The target is a transcriptional regulator of the BadM/Rrf2 family from Thermoactinomycetaceae, or possibly one domain of it. The site is mostly helical and mixes aromatic, polar and charged side chains. The binder is a nanobody, numbered sequentially along its chain. Every structure and binding effect described here is inferred by computation, and none is measured.

Target sequence: MNSDFSLAVHSLLLLAHHSEQMITSDVIAASACVHPVRARKILSLLCKNHYICSKEGAGGGFFLAKHATDIWLDELYQLISTGSLKPKCPKRNDDCLIGSNIEHVLEGIFSEAEKQVVKFLNGYNIADVLKLIKQEQN

Starting nanobody: QVQLVESGGGLVQPGGSLRLSCVASGFTVSSYNMNWFRQAPGKEREFVAGVFIIGDSTYYADSVKGRFTVSRDDAKNTVYLQMNSLKPEDTGVYYCKRDPTRYEPELWGQGTQVTVSS

At the outset, the binder's CDR1 meets target Gly123 and Tyr124, CDR2 lies across Phe120, Tyr124, Asp128, Lys131, Leu132 and Gln135, and CDR3 reaches Trp72, Asp74, Glu75, Gln78 and Asn122. Replacements are always in the binder. Each mutant is made from the parent, the best design so far, and compared with it.

## Mutant 1

Tyr59 goes to Phe, Pro100 to Val and Tyr103 to Asp. Tyr59 rests on target Lys131 and Gln135, Pro100 grazes Trp72 and Gly123, and Tyr103 lies against Asn122.

What these replacements produce is essentially unaltered predicted binding, so the parent stays. Phe59 adds contact with Leu132, while Asp103 forms a salt bridge with Lys119 and a hydrogen bond to Asn122. However, binder Arg102 loses its salt bridge to Glu75 and Phe52 leaves Lys131. Gains and losses may cancel.

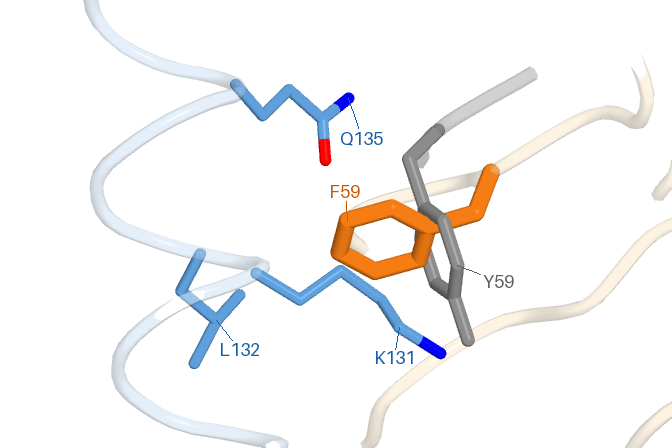
Tyr59 to Phe, with the old side chain gray, the new one orange, and target Lys131, Leu132 and Gln135 blue. Only one of the repeated predictions is pictured each time, with dashes for its possible hydrogen bonds; the text goes by what most predictions agree on, which may be fewer bonds.

## Mutant 2

Ser57 goes to Arg and Arg102 to Gly. Ser57 only brushes target Leu132. Arg102 lies against Trp72, forms salt bridges with Asp74 and Glu75, and hydrogen-bonds to Gln78 and, backbone to backbone, to Asn122.

With this pair, the binder's predicted hold loosens, and no reliable pose emerges. Glycine has no side chain to pair with the acidic patch, a likely cause, though Arg57 may contribute.

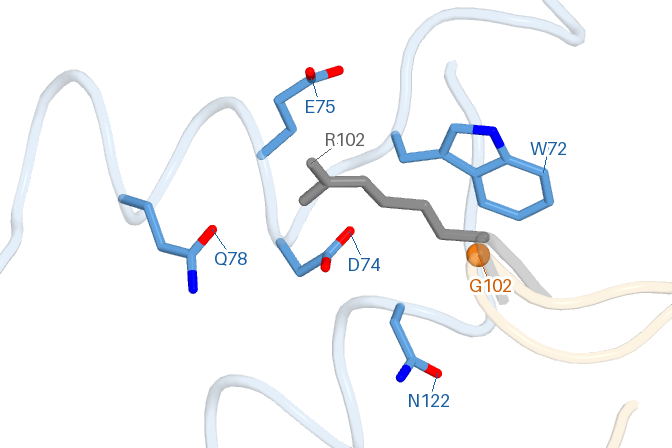
Arg102 to Gly, laid onto the parent's pose beside target Trp72, Asp74, Glu75, Gln78 and Asn122.

## Mutant 3

Asn33 goes to Trp and Phe52 to Leu. Asn33 hydrogen-bonds to target Tyr124 and the backbone of Gly123. Phe52 covers Asp128, Lys131 and Leu132.

Once both are made, the modelled interaction is undermined and the binder's placement becomes uncertain. Tryptophan may be too large so near the target backbone, and leucine may cover less surface than the ring.

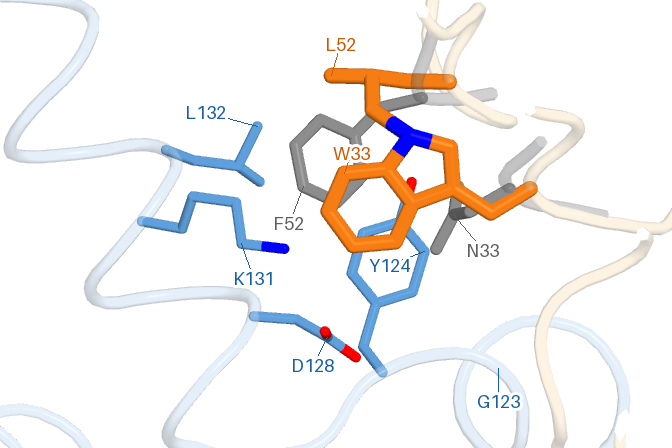
Asn33 to Trp and Phe52 to Leu, near target Gly123, Tyr124, Asp128, Lys131 and Leu132.

## Mutant 4

Phe52 goes to Arg, Ile53 to Glu and Arg102 to His. The old residues touch, respectively, the target's Leu132 region, Phe120, and the acidic pair Asp74 and Glu75.

Honestly, this mutant looks like a step backward in the prediction, with no dependable pose. Two hydrophobic contacts become charged, and histidine is shorter than arginine and mostly neutral. Any of the three could be responsible.

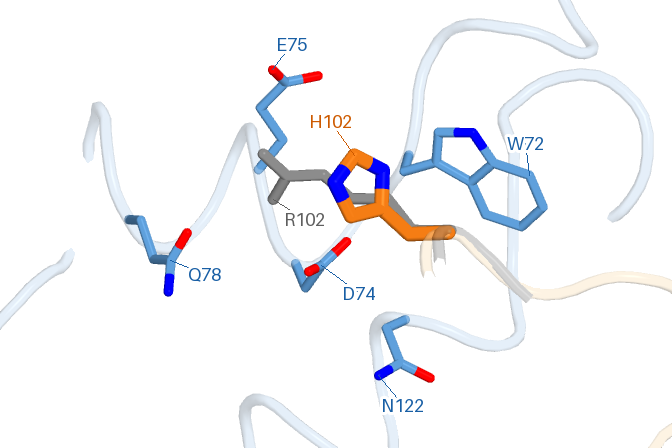
Arg102 to His, laid onto the parent's pose near target Trp72, Asp74 and Glu75.

## Mutant 5

Phe52 goes to Val, Thr58 to Gly and Tyr59 to Lys, all in CDR2. Phe52 and Tyr59 share target Lys131, and Thr58 skims Gln135.

The trio produces weaker predicted binding and no convincing pose. Two rings disappear from one patch, glycine adds flexibility, and Lys59 may be repelled by Lys131. These effects cannot be separated.

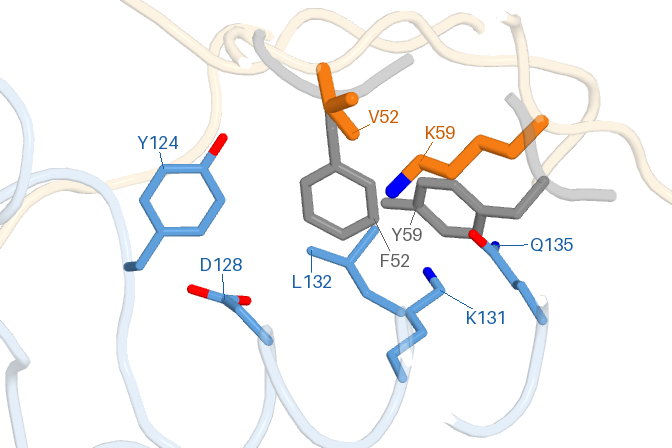
Phe52 to Val and Tyr59 to Lys, near target Lys131, Leu132 and Gln135.

## Mutant 6

Asn33 goes to Phe, Ile53 to Pro and Thr58 to Ala. Asn33 bonds to target Gly123 and Tyr124, Ile53 leans on Phe120, and Thr58 is marginal to Gln135.

With these replacements, the computed hold loosens and the binder finds no settled position. Phenylalanine cannot supply the side-chain hydrogen bonds of Asn33, and proline may distort CDR2.

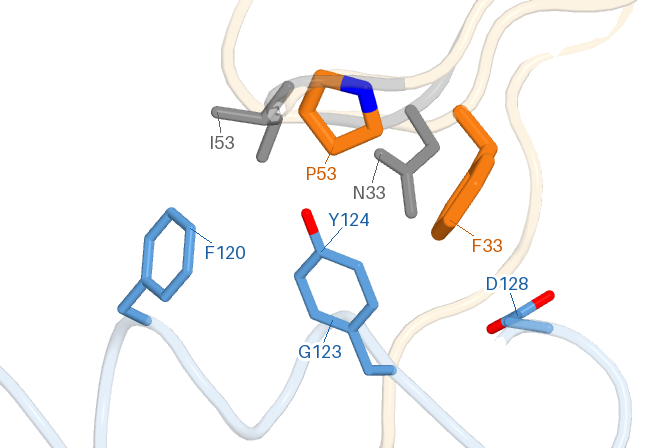
Asn33 to Phe and Ile53 to Pro, near target Phe120, Gly123 and Tyr124.

## Mutant 7

Ile53 goes to Met, Tyr59 to Asn and Tyr103 to His. The old side chains sit against target Phe120, against Lys131 and Gln135, and against Asn122, respectively.

Once these are made, the predicted interaction is preserved at about the parent's level, and the parent stays. Met53 extends to Gly123 and Tyr124, but Asn59 keeps only Gln135 and His103 makes only glancing contact. Neither tyrosine seems indispensable, although methionine may be compensating.

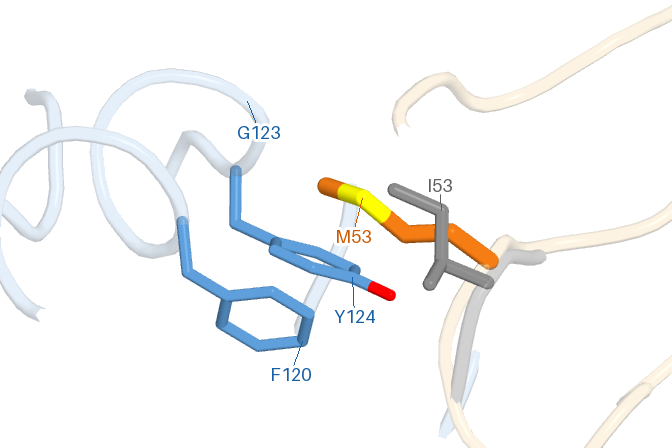
Ile53 to Met, beside target Phe120, Gly123 and Tyr124.

## Mutant 8

Asn33 goes to His, Phe52 to Asn and Asp99 to Asn. Asn33 engages target Gly123 and Tyr124, Phe52 spans Asp128, Lys131 and Leu132, and Asp99 sits close to the like charge of Asp128.

This mutant looks like a step backward in the model, which cannot place it confidently. Neutralizing Asp99 should ease repulsion, but any benefit is hidden. Losing the Phe52 ring is a plausible cause, though it is not isolated.

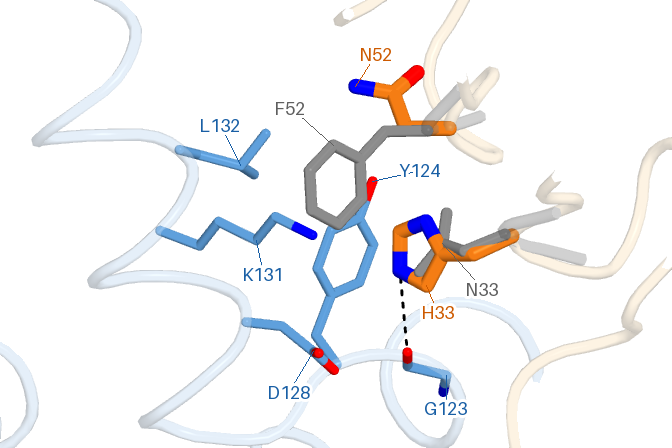
Asn33 to His and Phe52 to Asn, near target Gly123, Tyr124, Asp128 and Leu132.

## Mutant 9

Ile54 goes to Leu and Thr101 to Ile. Ile54 nestles against target Phe120 and Tyr124, and its backbone hydrogen-bonds to Tyr124. Thr101 lies on Asn122 and Gly123.

What the pair produces is weaker computed binding, without a trustworthy pose. Leucine is the more conservative change, so the suspicion falls on a larger, nonpolar Ile101 against a polar stretch of target.

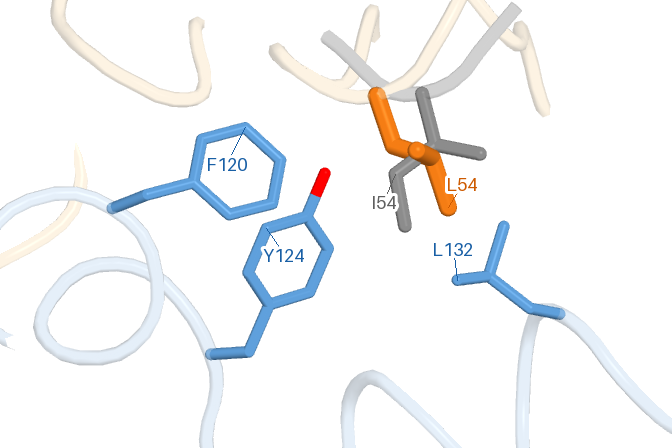
Ile54 to Leu, near target Phe120, Tyr124 and Leu132.

## Mutant 10

Asn33 goes to Ala and Tyr59 to Arg. Asn33 supplies hydrogen bonds to target Gly123 and Tyr124, and Tyr59 lies along Lys131 and Gln135.

With these two, the expected hold loosens and the pose is unresolved. Alanine gives up those bonds, and arginine brings positive charge toward Lys131. Either could explain it.

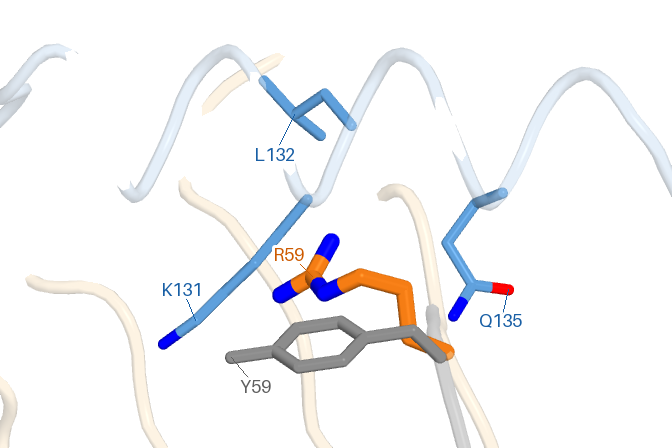
Tyr59 to Arg, near target Lys131, Leu132 and Gln135.

## Mutant 11

Asn33 goes to His, Ile53 to Arg and Ile54 to Leu. Asn33 bonds to target Gly123 and Tyr124, both isoleucines touch Phe120, and Ile54 also meets Tyr124.

Once all three are made, the predicted interaction is strengthened, and this mutant becomes the parent. His33 keeps the bond to the Gly123 backbone and packs against Gly123 and Tyr124, though it no longer bonds to Tyr124. Arg53 hydrogen-bonds to the Phe120 backbone and lies along both aromatic rings. Leu54 retains only Phe120.

No single replacement can take the credit. His33 and Leu54 also appear in mutants 8 and 9, which suggests that their companions caused those setbacks, or that context matters.

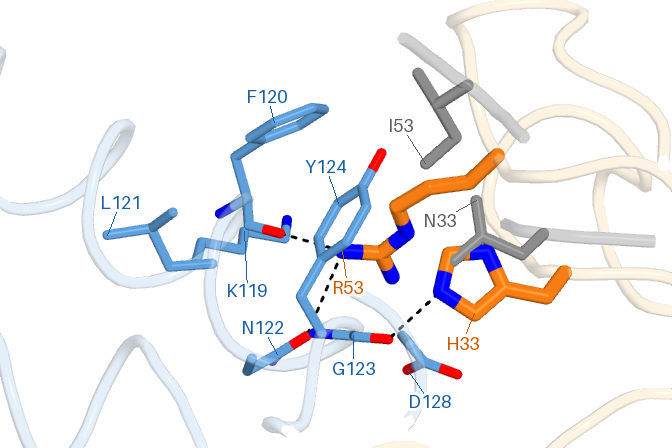
Ile53 to Arg and Asn33 to His, beside target Phe120, Gly123 and Tyr124.

## Mutant 12

Phe52 goes to Glu. The ring covers target Asp128, Lys131 and Leu132.

Honestly, the Glu52 mutant looks like a large step backward in predicted binding, with no credible pose. Glutamate could in principle pair with Lys131, but it also approaches Asp128 and offers Leu132 little hydrophobic surface. Since every mutant lacking Phe52 has fared worse, losing the ring is probably part of the cost.

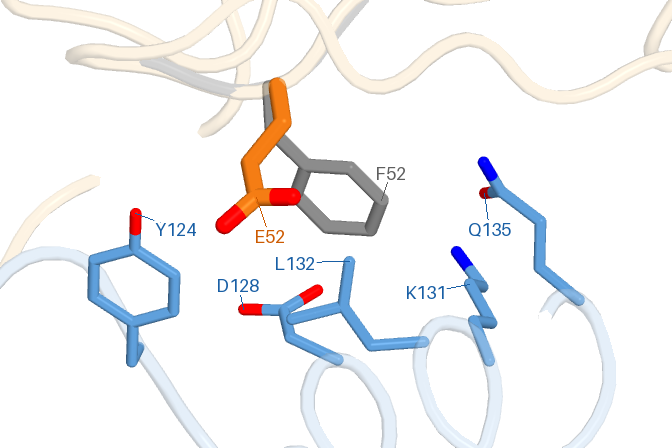
Phe52 to Glu, laid onto the parent's pose near target Asp128, Lys131 and Leu132.

## Mutant 13

Phe52 goes to Val, Arg53 to Met and Pro100 to Thr. Phe52 occupies the patch around target Leu132, Arg53 engages Phe120 and Tyr124, and Pro100 grazes Trp72.

These replacements produce much weaker modelled binding, and the pose becomes unreliable. Met53 is tolerated in mutant 7, so the small Val52 is the likelier cause, although Thr100 may also alter CDR3.

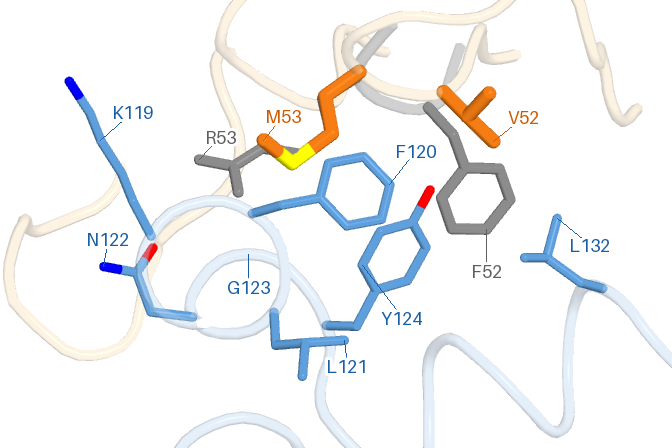
Arg53 to Met and Phe52 to Val, near target Phe120, Tyr124 and Leu132.

## Mutant 14

Arg53 goes to Thr. The arginine bonds to the backbone of target Phe120 and stretches along Phe120 and Tyr124.

With Thr53, the predicted hold tightens, and this mutant is the new parent. Threonine gives up arginine's contacts and hydrogen-bonds to Tyr124. The gain belongs to this replacement alone, perhaps because a short side chain makes its bond with less loss of freedom than a long, flexible one.

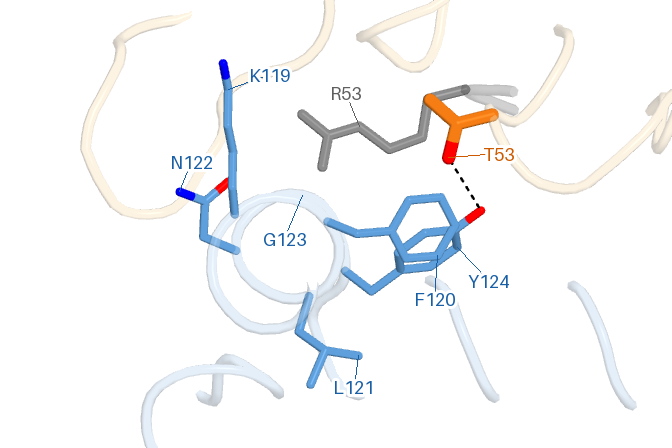
Arg53 to Thr, beside target Phe120, Gly123 and Tyr124.

## Mutant 15

Thr58 goes to Asp and Tyr59 to Val. In this parent, the Thr58 backbone hydrogen-bonds to target Gln135, and Tyr59 rests on Lys131.

Once both are made, the computed interaction is strengthened, and the mutant takes over as parent. Val59 touches both Lys131 and Gln135, and binder Leu54 regains contact with Phe120. Asp58 loses the hydrogen bond and only brushes Gln135, so its contacts do not explain the gain. Compact valine may let CDR2 settle better, but the two replacements are not tested apart.

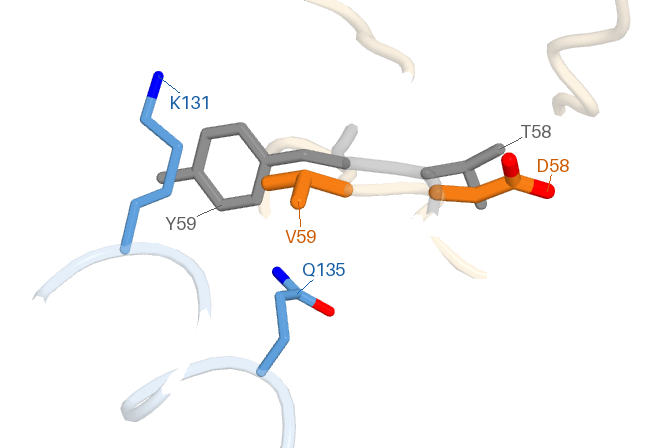
Tyr59 to Val and Thr58 to Asp, beside target Lys131 and Gln135.

## Mutant 16

Thr53 goes to Val and Asp58 to Gly. Thr53 hydrogen-bonds to target Tyr124, and Asp58 lies at the fringe of Gln135.

This mutant looks like a large step backward in the prediction. Val53 touches Phe120 but cannot make threonine's bond, while the Gly58 backbone bonds to Gln135. Elsewhere, His33 loses packing against Gly123, Phe52 against Tyr124 and Leu54 against Phe120. Valine is close to threonine in shape, so the missing hydroxyl is a likely cause, though a more flexible Gly58 may share the blame.

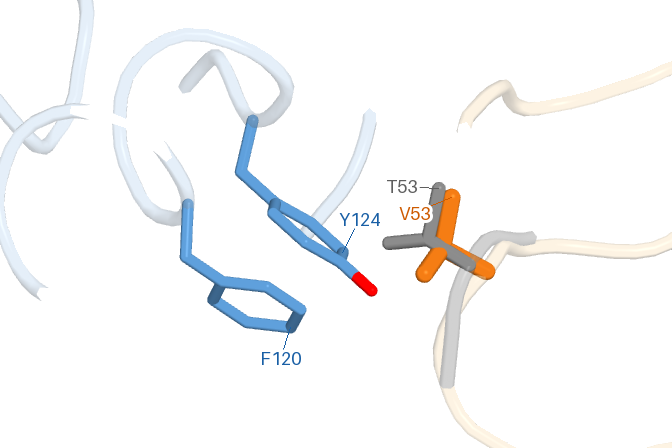
Thr53 to Val, beside target Phe120 and Tyr124.

## Mutant 17

His33 goes to Tyr. The histidine bonds to the backbone of target Gly123 and fits against Gly123 and Tyr124.

What Tyr33 produces is far weaker predicted binding, with no secure pose. Tyrosine is probably too long to make the same bond in this space, which agrees with the poor showing of the mutants carrying Trp33 or Phe33.

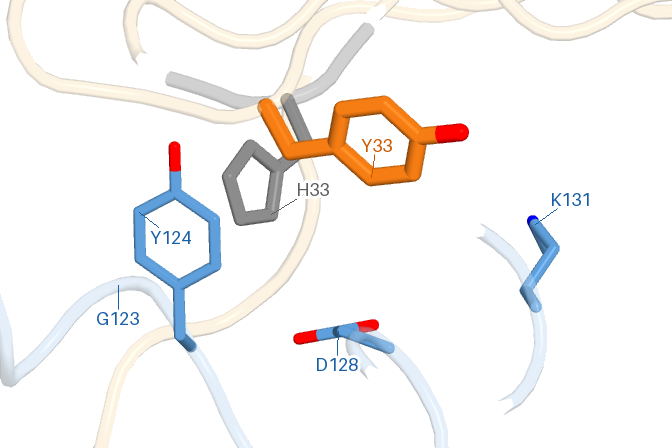
His33 to Tyr, near target Gly123, Tyr124, Asp128 and Lys131.

## The best design

The best design is mutant 15, which carries Asn33 to His, Ile53 to Thr, Ile54 to Leu, Thr58 to Asp and Tyr59 to Val. It is predicted to bind far better than the starting nanobody, with moderate confidence in the interface.

Final sequence: QVQLVESGGGLVQPGGSLRLSCVASGFTVSSYHMNWFRQAPGKEREFVAGVFTLGDSDVYADSVKGRFTVSRDDAKNTVYLQMNSLKPEDTGVYYCKRDPTRYEPELWGQGTQVTVSS

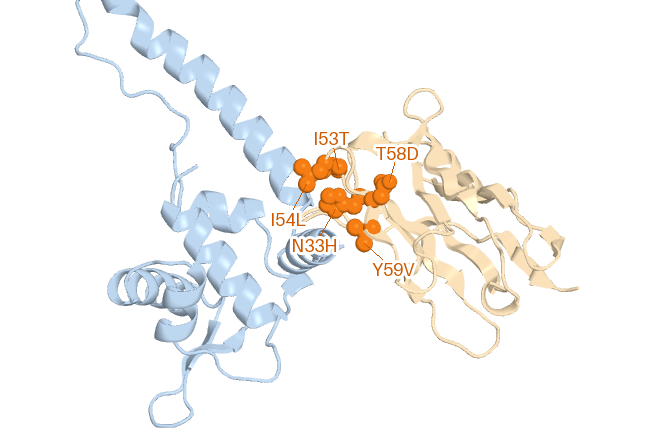
The whole final complex, with the target pale blue, the binder pale orange, and side chains that differ from the start as orange spheres.

## What the target wants

The predictions favor a close fit around target Gly123 and Tyr124. Binder position 33 suits a modest-sized hydrogen bonder such as histidine, facing the Gly123 backbone. Position 53 does best with threonine bonding to Tyr124. Leucine at 54 packs against Phe120 and Tyr124, and its backbone bonds to Tyr124.

They also favor keeping Phe52 across Tyr124, Asp128, Lys131 and Leu132, with an uncharged residue such as valine at 59 against Lys131 and Gln135, here paired with Asp58. In CDR3, Arg102 complements Trp72 and the acidic Asp74 and Glu75, although it is never replaced alone. Binder Asp99 remains near Asp128, and the value of removing that charge is unsettled.

The clearest things to avoid are glutamate at 52 and tyrosine at 33. On evidence from combined replacements only, the predictions also disfavor other substitutes for Phe52, large rings or alanine at 33, positive charge at 59, isoleucine at 101, and giving up Arg102 or the Thr53 hydroxyl.